# Mutations at the interface of a nanobody and a DUF6573 family protein

The target was a DUF6573 family protein from Castellaniella.

Target sequence: MNTYEVGHGNRLSSRAQAIRDGRLIDITRQAGRVGFRVPVAITRAAWQDCVEWADTTASHETEDCRLHDLLRELNERAVLASELDPEGVALMRFYRVPAGAEHTVAEVTTLALHSGMDEHDMPIITISLAGEADYSAA

Starting nanobody, numbered sequentially rather than by an antibody scheme: EVQLVESGGGLVQPGRSLTLSCAASGFTSSIGYSGWYRQAPGKQRELVAAISRGSIKYADSVKGRFTISRDNAKNSIYLQMNSLRPEDTALYYCARLDFSGVLIRLVWGQGTQVTVSS

Predicted starting complex, target first:
Amino acid sequence: MNTYEVGHGNRLSSRAQAIRDGRLIDITRQAGRVGFRVPVAITRAAWQDCVEWADTTASHETEDCRLHDLLRELNERAVLASELDPEGVALMRFYRVPAGAEHTVAEVTTLALHSGMDEHDMPIITISLAGEADYSAA
Amino acid sequence: EVQLVESGGGLVQPGRSLTLSCAASGFTSSIGYSGWYRQAPGKQRELVAAISRGSIKYADSVKGRFTISRDNAKNSIYLQMNSLRPEDTALYYCARLDFSGVLIRLVWGQGTQVTVSS
Repeated sequence: MNTYEVGHGNRLSSRAQAIRDGRLIDITRQAGRVGFRVPVAITRAAWQDCVEWADTTASHETEDCRLHDLLRELNERAVLASELDPEGVALMRFYRVPAGAEHTVAEVTTLALHSGMDEHDMPIITISLAGEADYSAA
Repeated sequence: EVQLVESGGGLVQPGRSLTLSCAASGFTSSIGYSGWYRQAPGKQRELVAAISRGSIKYADSVKGRFTISRDNAKNSIYLQMNSLRPEDTALYYCARLDFSGVLIRLVWGQGTQVTVSS
């Protein structure tokens, strides 16, 4: 249960609606395991590009490892990226084998780590592909 | 070790102004989220003003009276408080999202007291 969602009641924010609609995926629990202490979500596009794996014979363990690696890399590198972007967006090059590739060759993509605020006036983090719409509360 | 230190609080009469300062030390980053929160006795801590990615949000009760600002060169944020009212009396905390260490978390200062009384 996410404590930031308990007892709200009247209206979903644009972020909460994006999570309900599957446009954002709540990964707060997994992010907490690597050192994130604020809520974290990832866009559907970034998930599909960096985490999702279509081979049903091993896909769940593969996706867990891919998500863990992504979150660990973001946690370890966010300091360097944040010093380069005064607007509060951290850009990071991330190497992964793309979903659906014939395999074995890692390719670079650029991820964005956005800080923002949810409907409870607390900071949140959104992970996206570079250039995606910002799902932070405005 | 990262640390946030608030200053500028005090006892003032209604209608007067104060500027709060929050100096960061030990940080190596200036990433987006910084904010001022306040807590009056017996009440929950509430957001006063926040700044992230060039976006600024104010609590409805302070809009038009308070202004948040950021000086990245001094690694500091400020809260200009004008037209102070008795209901602004609270302990004011600055908070900043910290990416400098192993944990990515909101770091809090110890607070500075603002008391508005005639």

All structures and effects on binding described here were predicted by computation, and none was measured.

## CDR3 and CDR1

The first candidate changed Gly101 to Arg in the nanobody's CDR3, where the glycine had no consistent contact with the target. It scored below the starting design, which remained the current lead. The mutant could not be placed reliably on the target, so no contacts were available to explain the loss.

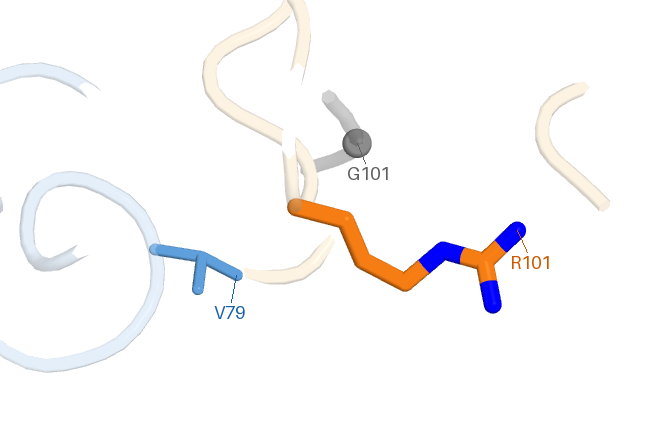
Gly101 to Arg near target Val79, with the old side chain in gray, the new one in orange and the target in blue. In every panel, a dashed line is a polar contact in that particular model; only those that persist from model to model count as bonds in the text.

The next candidate combined Val102 to Gly with Leu103 to Asn, also in CDR3. The backbone of Val102 had formed a hydrogen bond with target Asn75, and Leu103 had rested against target Gly35. Predicted affinity was about the same, and neither mutation was kept. Both new residues only grazed the target around Gly35 and Asn75, which suggested that the two original hydrophobic side chains contributed little.

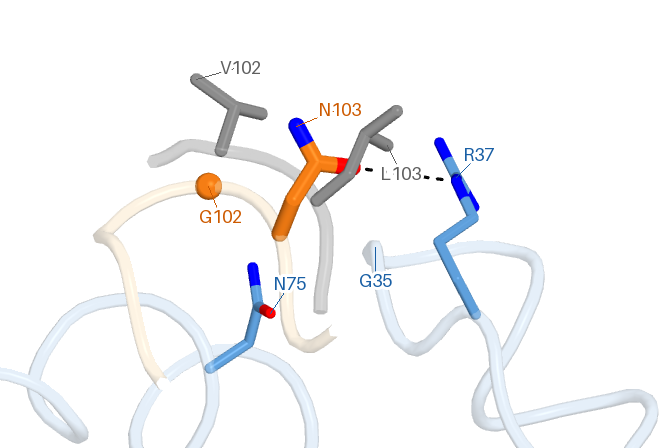
Val102 to Gly and Leu103 to Asn, with target Gly35, Arg37 and Asn75.

In CDR1, Tyr33 to Phe removed the hydroxyl from a ring that lay against target Met117 and Pro123. Predicted affinity rose, and this candidate became the current lead. The phenylalanine kept both contacts. Because methionine and proline offer a largely nonpolar surface, the likely benefit was the same packing without the cost of drawing a polar group out of water.

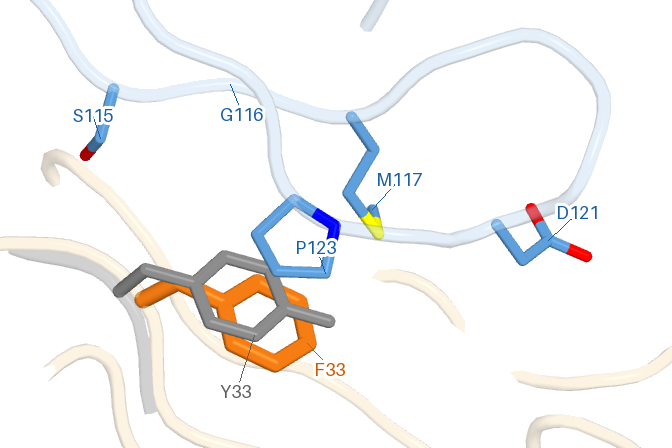
Tyr33 to Phe, with target Ser115, Gly116, Met117, Asp121 and Pro123.

With Phe33 in place, Arg105 to Asp reversed the charge of a CDR3 residue that touched target Arg37. The candidate scored about level with the current lead and was set aside. Asp105 still contacted Arg37, while nanobody Arg53 lost its contact with target Glu87. An acid would ordinarily suit a neighboring arginine, but no salt bridge appeared, perhaps explaining the lack of benefit.

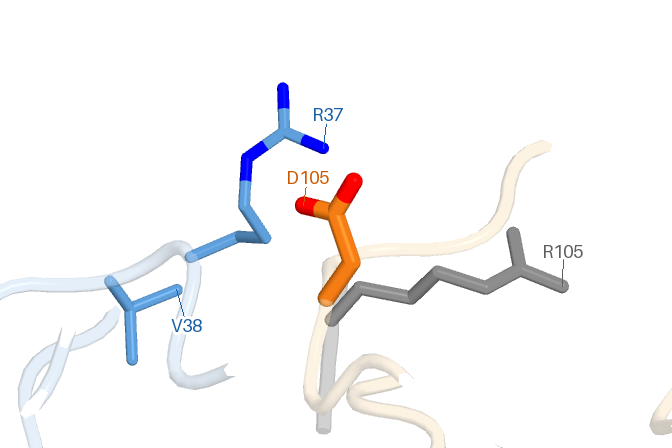
Arg105 to Asp beside target Arg37 and Val38.

## CDR2 around Gly54 and the hydrophobic residues of CDR3

Ile56 to Leu altered a CDR2 residue that made no lasting contact with the target. Predicted binding was essentially unchanged, and isoleucine was retained. Leucine did not engage the target either, as might be expected of a conservative exchange away from the interface.

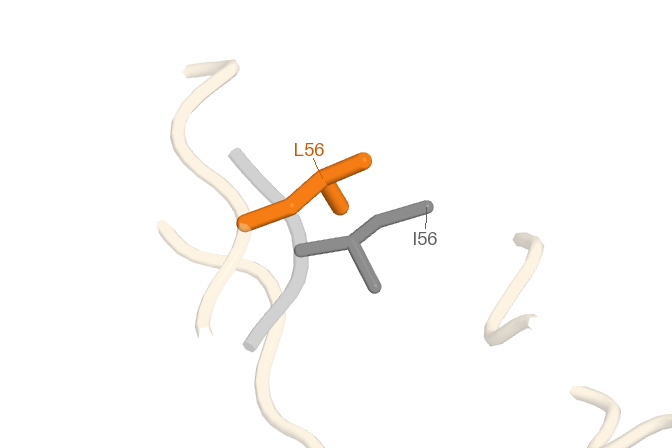
Ile56 to Leu, with no target residue near enough to be drawn.

Nearby, Gly54 to His added a ring where the nanobody had only brushed target Glu87. The result was a large predicted loss, and the mutation was dropped. Histidine made just glancing contacts with target Glu83 and Asp85. Meanwhile, nanobody Arg53 parted from target Glu87, and nanobody Phe99 from target Ile125. The loop may have needed glycine's small size or backbone freedom to seat its neighbors.

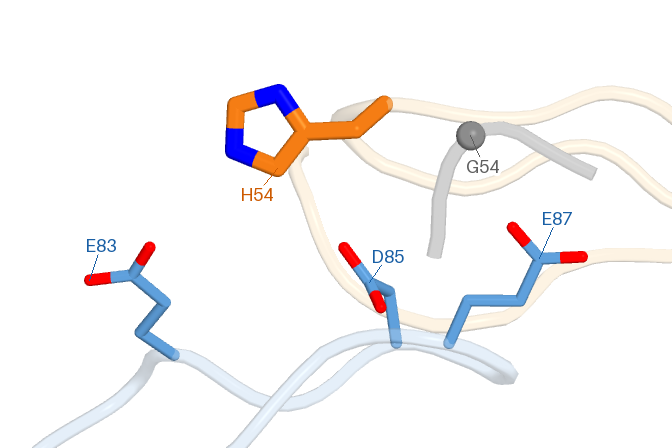
Gly54 to His, with target Glu83, Asp85 and Glu87.

Leu97 to Phe enlarged a CDR3 side chain that sat against target Val38 and Ile125. This candidate scored far below the current lead, so leucine stayed. No dependable model of the complex emerged. One plausible reading was that the space between these aliphatic residues accommodated leucine but not a rigid aromatic ring.

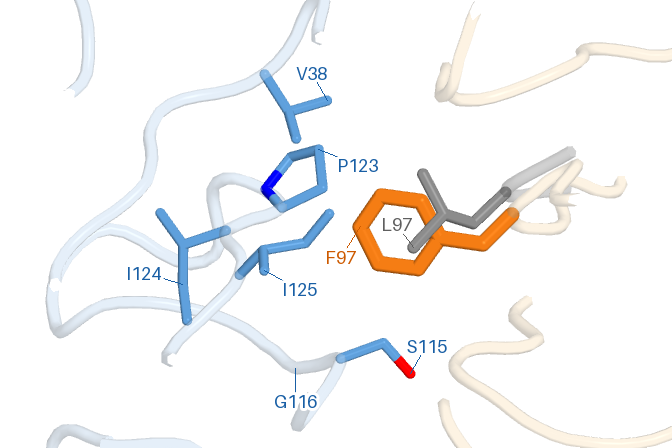
Leu97 to Phe among target residues including Val38, Pro123 and Ile125.

The following candidate carried Ile104 to Phe. This CDR3 isoleucine had formed backbone-to-backbone hydrogen bonds with target Gly35 and Arg37 and had leaned on target Phe36 and Asn75. Predicted affinity fell, and the current lead stood. Phenylalanine preserved the hydrogen bonds and the Phe36 contact but traded Asn75 for target Ile125, which nanobody Phe99 no longer reached. Nanobody Trp108 gained a contact with target Met122, while Arg53 lost target Glu87. The ring appeared to compete with existing packing rather than add to it.

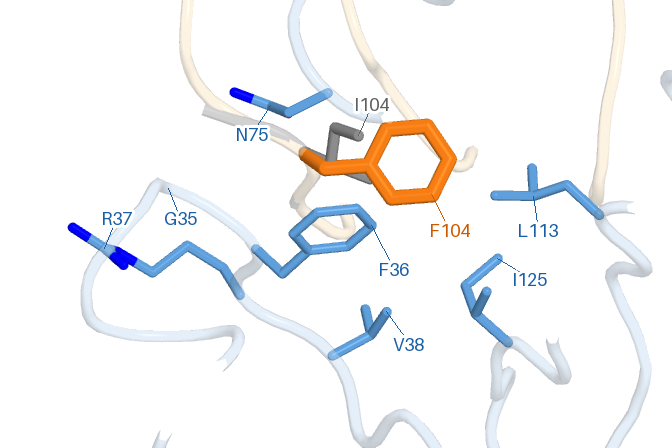
Ile104 to Phe, with target residues including Gly35, Phe36, Arg37, Asn75 and Ile125.

Gly54 to Lys placed a long, positively charged side chain at the CDR2 position that skirted target Glu87. It was predicted to diminish binding and was not adopted. Lysine scarcely met the glutamate, and the nanobody shifted, separating its Arg53 from target His114 and its Leu97 from target Val38 and Ile125. As with histidine, a large side chain here seemed to disturb contacts well beyond its own loop.

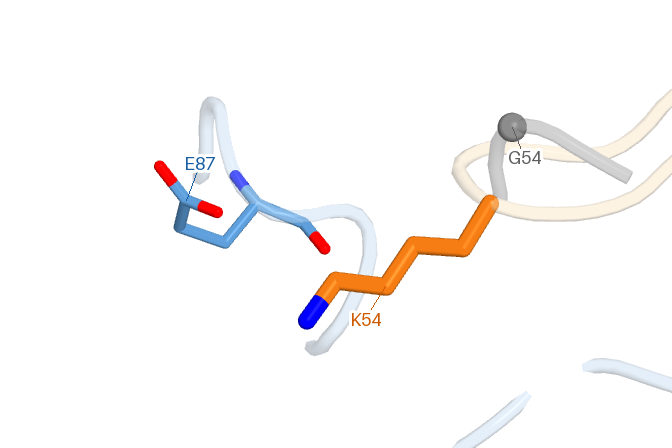
Gly54 to Lys beside target Glu87.

Phe99 to Asn and Leu103 to Phe were introduced together in CDR3. In the current lead, Phe99 contacted target Ala78, Leu113 and Ile125, and Leu103 lay against target Gly35 and Arg37. The pair made no appreciable difference to predicted affinity and was not carried forward. Asn99 stayed against Ala78 and hydrogen-bonded to its backbone but gave up the other two contacts, while Phe103 kept the partners of leucine. The new bond or the larger residue at 103 might have offset the lost packing, but their effects could not be separated.

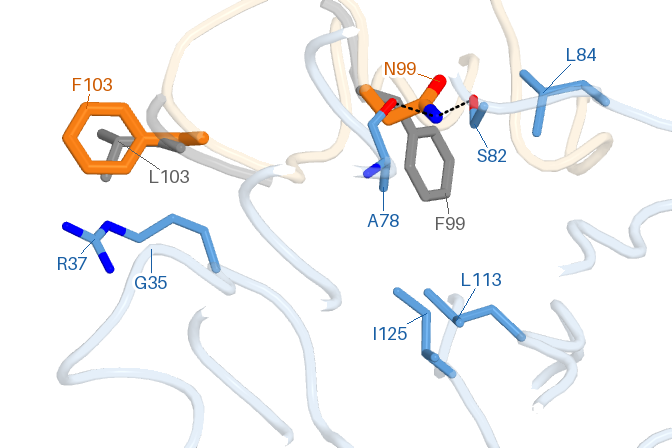
Phe99 to Asn and Leu103 to Phe, with target residues including Gly35, Arg37, Ala78, Leu113 and Ile125.

## The target's His114 strand and Asn75 helix

Phe33 to Trp enlarged the CDR1 ring that rested on target Met117 and Pro123. A predicted loss followed, and Phe33 was retained. Tryptophan touched the same two residues, so the contacts alone did not explain the result. Taken with the tyrosine comparison, it suggested a preference for a compact ring without polar groups.

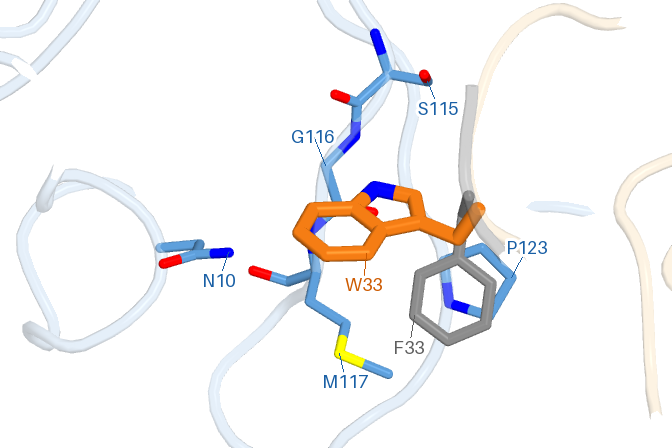
Phe33 to Trp, with target Asn10, Ser115, Gly116, Met117 and Pro123.

In CDR2, Arg53 to Lys replaced a residue that contacted target Glu87, Val89 and His114 and formed a hydrogen bond with the histidine. The candidate scored below the current lead and was discarded. Lysine lay against target Gly88 and His114 but made no hydrogen bond. Losing that bond with nothing in its place was a likely cause, and keeping the positive charge did not compensate.

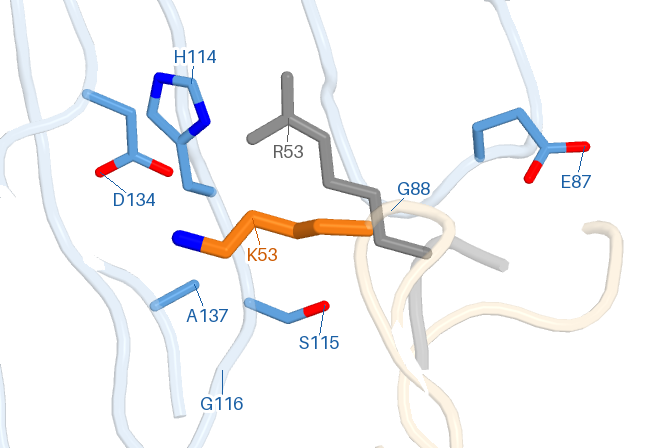
Arg53 to Lys, with target residues including Glu87, Gly88, His114 and Asp134.

Another CDR3 candidate paired Gly101 to Met with Ile104 to Leu. Gly101 had been in marginal contact with target Val79, whereas Ile104 had bonded to the backbone of target Gly35 and Arg37 and touched Phe36 and Asn75. Predicted affinity fell sharply, and both mutations were rejected. The modelling did not settle on a trustworthy binding arrangement. Other substitutions at each position had already been unfavorable, so either mutation, or both, could have been responsible.

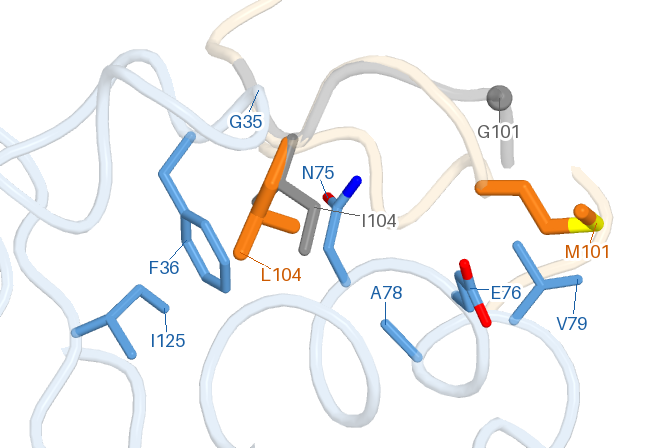
Gly101 to Met and Ile104 to Leu, with target residues including Gly35, Phe36, Asn75 and Val79.

Ser52 to His and Ile56 to Trp brought two rings into CDR2, where Ser52 had lightly touched target Ser115 and Ile56 had no regular partner. The candidate scored on a par with the current lead, which was kept. His52 settled against target Gly116, Trp56 found no steady contact, and nanobody Arg53 lost target Glu87. The gained and lost contacts may have roughly cancelled.

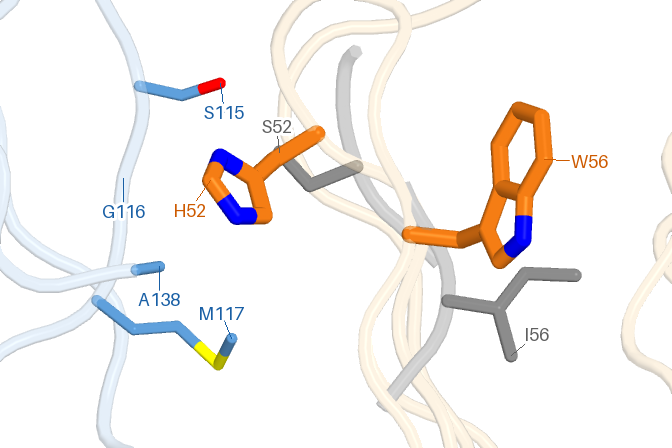
Ser52 to His and Ile56 to Trp, with target Ser115, Gly116, Met117 and Ala138.

Ser52 to Thr added a methyl group to the same serine, at its faint contact with target Ser115. This mutation was predicted to boost binding and joined Phe33 in the current lead. Threonine fitted against both Ser115 and Gly116 of the target strand. Its branched side chain probably filled a shallow gap over these small residues while retaining a hydroxyl.

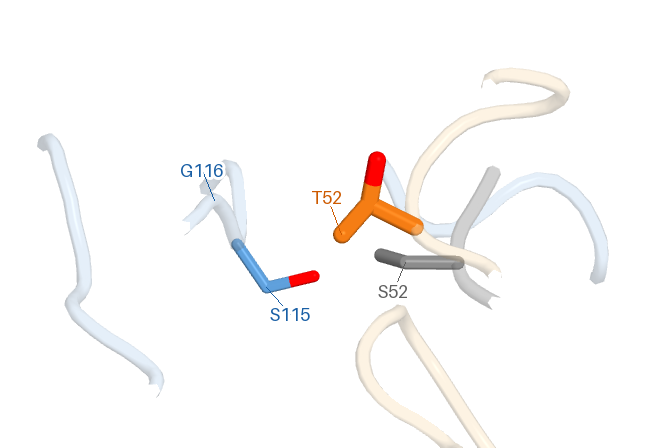
Ser52 to Thr beside target Ser115 and Gly116.

Val102 to Gly was then made alone, at the CDR3 residue whose backbone bonded to target Asn75. Predicted affinity held roughly steady, and valine remained. Glycine preserved the hydrogen bond, consistent with an interaction that did not need a side chain. Elsewhere, nanobody Ile31 reached target Leu113, and nanobody Phe99 exchanged target Ile125 for Val79.

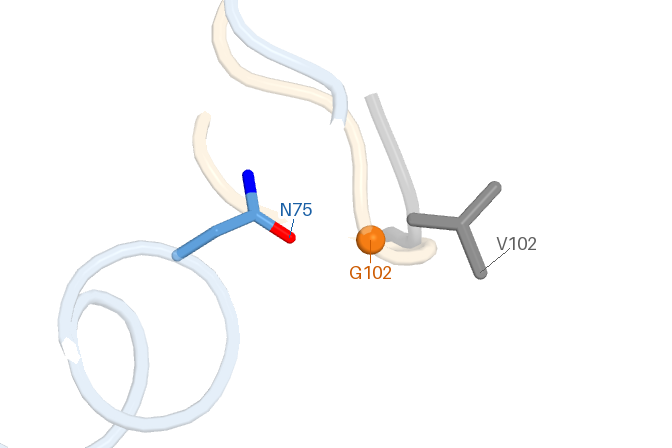
Val102 to Gly beside target Asn75.

Arg53 to Ser in CDR2 was combined with Arg105 to Asp in CDR3. In the current lead, these arginines rested on target Val89 and Arg37, respectively. The pair gave a predicted gain, and both mutations were carried forward. Ser53 lay against target His114 and hydrogen-bonded to the backbone of target Gly88, and both its side chain and its backbone bonded with target Ser115. Asp105 kept the Arg37 contact, and nanobody Phe99 gained one with target Val79. Since Arg105 to Asp alone had been neutral in an earlier lead, serine was the likelier contributor, although it was never tested alone. Its short side chain may have let CDR2 approach the strand closely enough to pair with it, which the longer lysine had not done.

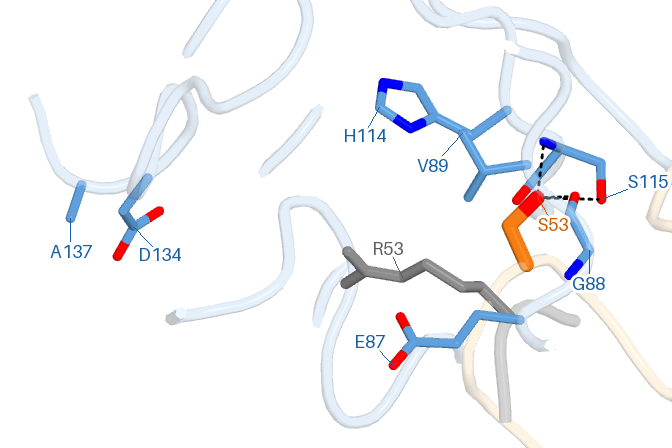
Arg53 to Ser, with target residues including Gly88, Val89, His114 and Ser115.

Ala50 to Tyr introduced an aromatic side chain where the CDR2 alanine met target Met117. It scored far below the current lead and was not kept. Tyrosine still touched Met117, but nanobody Leu47 no longer did. In CDR1, Ile31 lost its contact with target Ala90, and Gly32 its backbone hydrogen bond to target Ser115. The added bulk probably wedged apart surfaces that had already fitted closely.

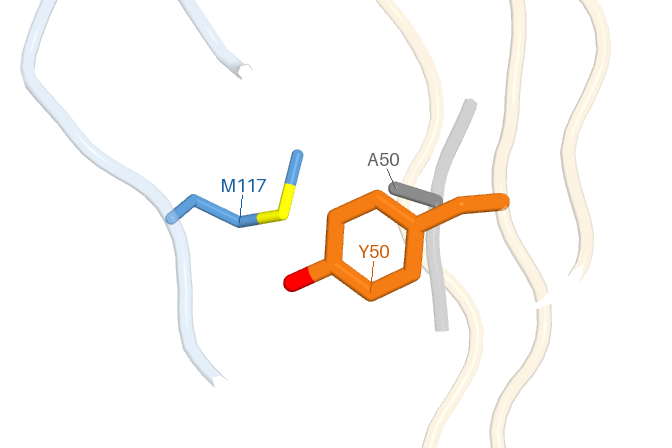
Ala50 to Tyr beside target Met117.

## The interface as a whole

The best design carried Tyr33 to Phe, Ser52 to Thr, Arg53 to Ser and Arg105 to Asp. It scored far above the starting nanobody, and its interface was predicted with confidence.

Final sequence: EVQLVESGGGLVQPGRSLTLSCAASGFTSSIGFSGWYRQAPGKQRELVAAITSGSIKYADSVKGRFTISRDNAKNSIYLQMNSLRPEDTALYYCARLDFSGVLIDLVWGQGTQVTVSS

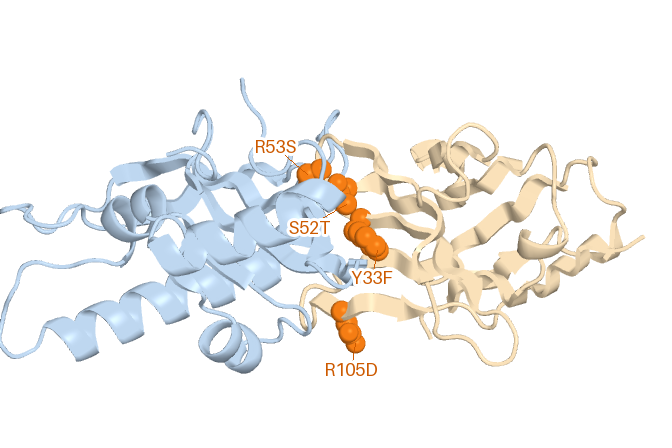
The final complex, with the target in pale blue, the nanobody in pale orange and the side chains that differ from the start as orange spheres.

The predictions favored a binder that lay close along the target strand from His114 to Met117. Short hydroxyl-bearing residues suited this stretch, with nanobody Thr52 providing packing and Ser53 hydrogen bonds. Beside them, Ala50 and Gly54 appeared to allow a close approach, and the Gly54 backbone bonded to that of target Glu87 in the final model. Over target Met117 and Pro123, phenylalanine was preferred at nanobody position 33. Target Asp121 formed a salt bridge with nanobody Lys57 and, through its backbone, a hydrogen bond with nanobody Tyr37, although neither position was varied.

In CDR3, the predictions favored aliphatic residues, with Leu97 against target Val38 and Ile125, and Ile104 against target Phe36 while its backbone paired with Gly35 and Arg37. Nanobody positions 56, 102 and 105 tolerated the substitutions tried, as did 99 and 103 within double mutants. The main thing to avoid was added bulk at positions 33, 50, 54, 97 and 104, and probably at Gly101. Simply placing an opposite charge near a charged target residue brought no predicted gain, whereas close fit and hydrogen bonds to the target backbone characterized the best-scoring design.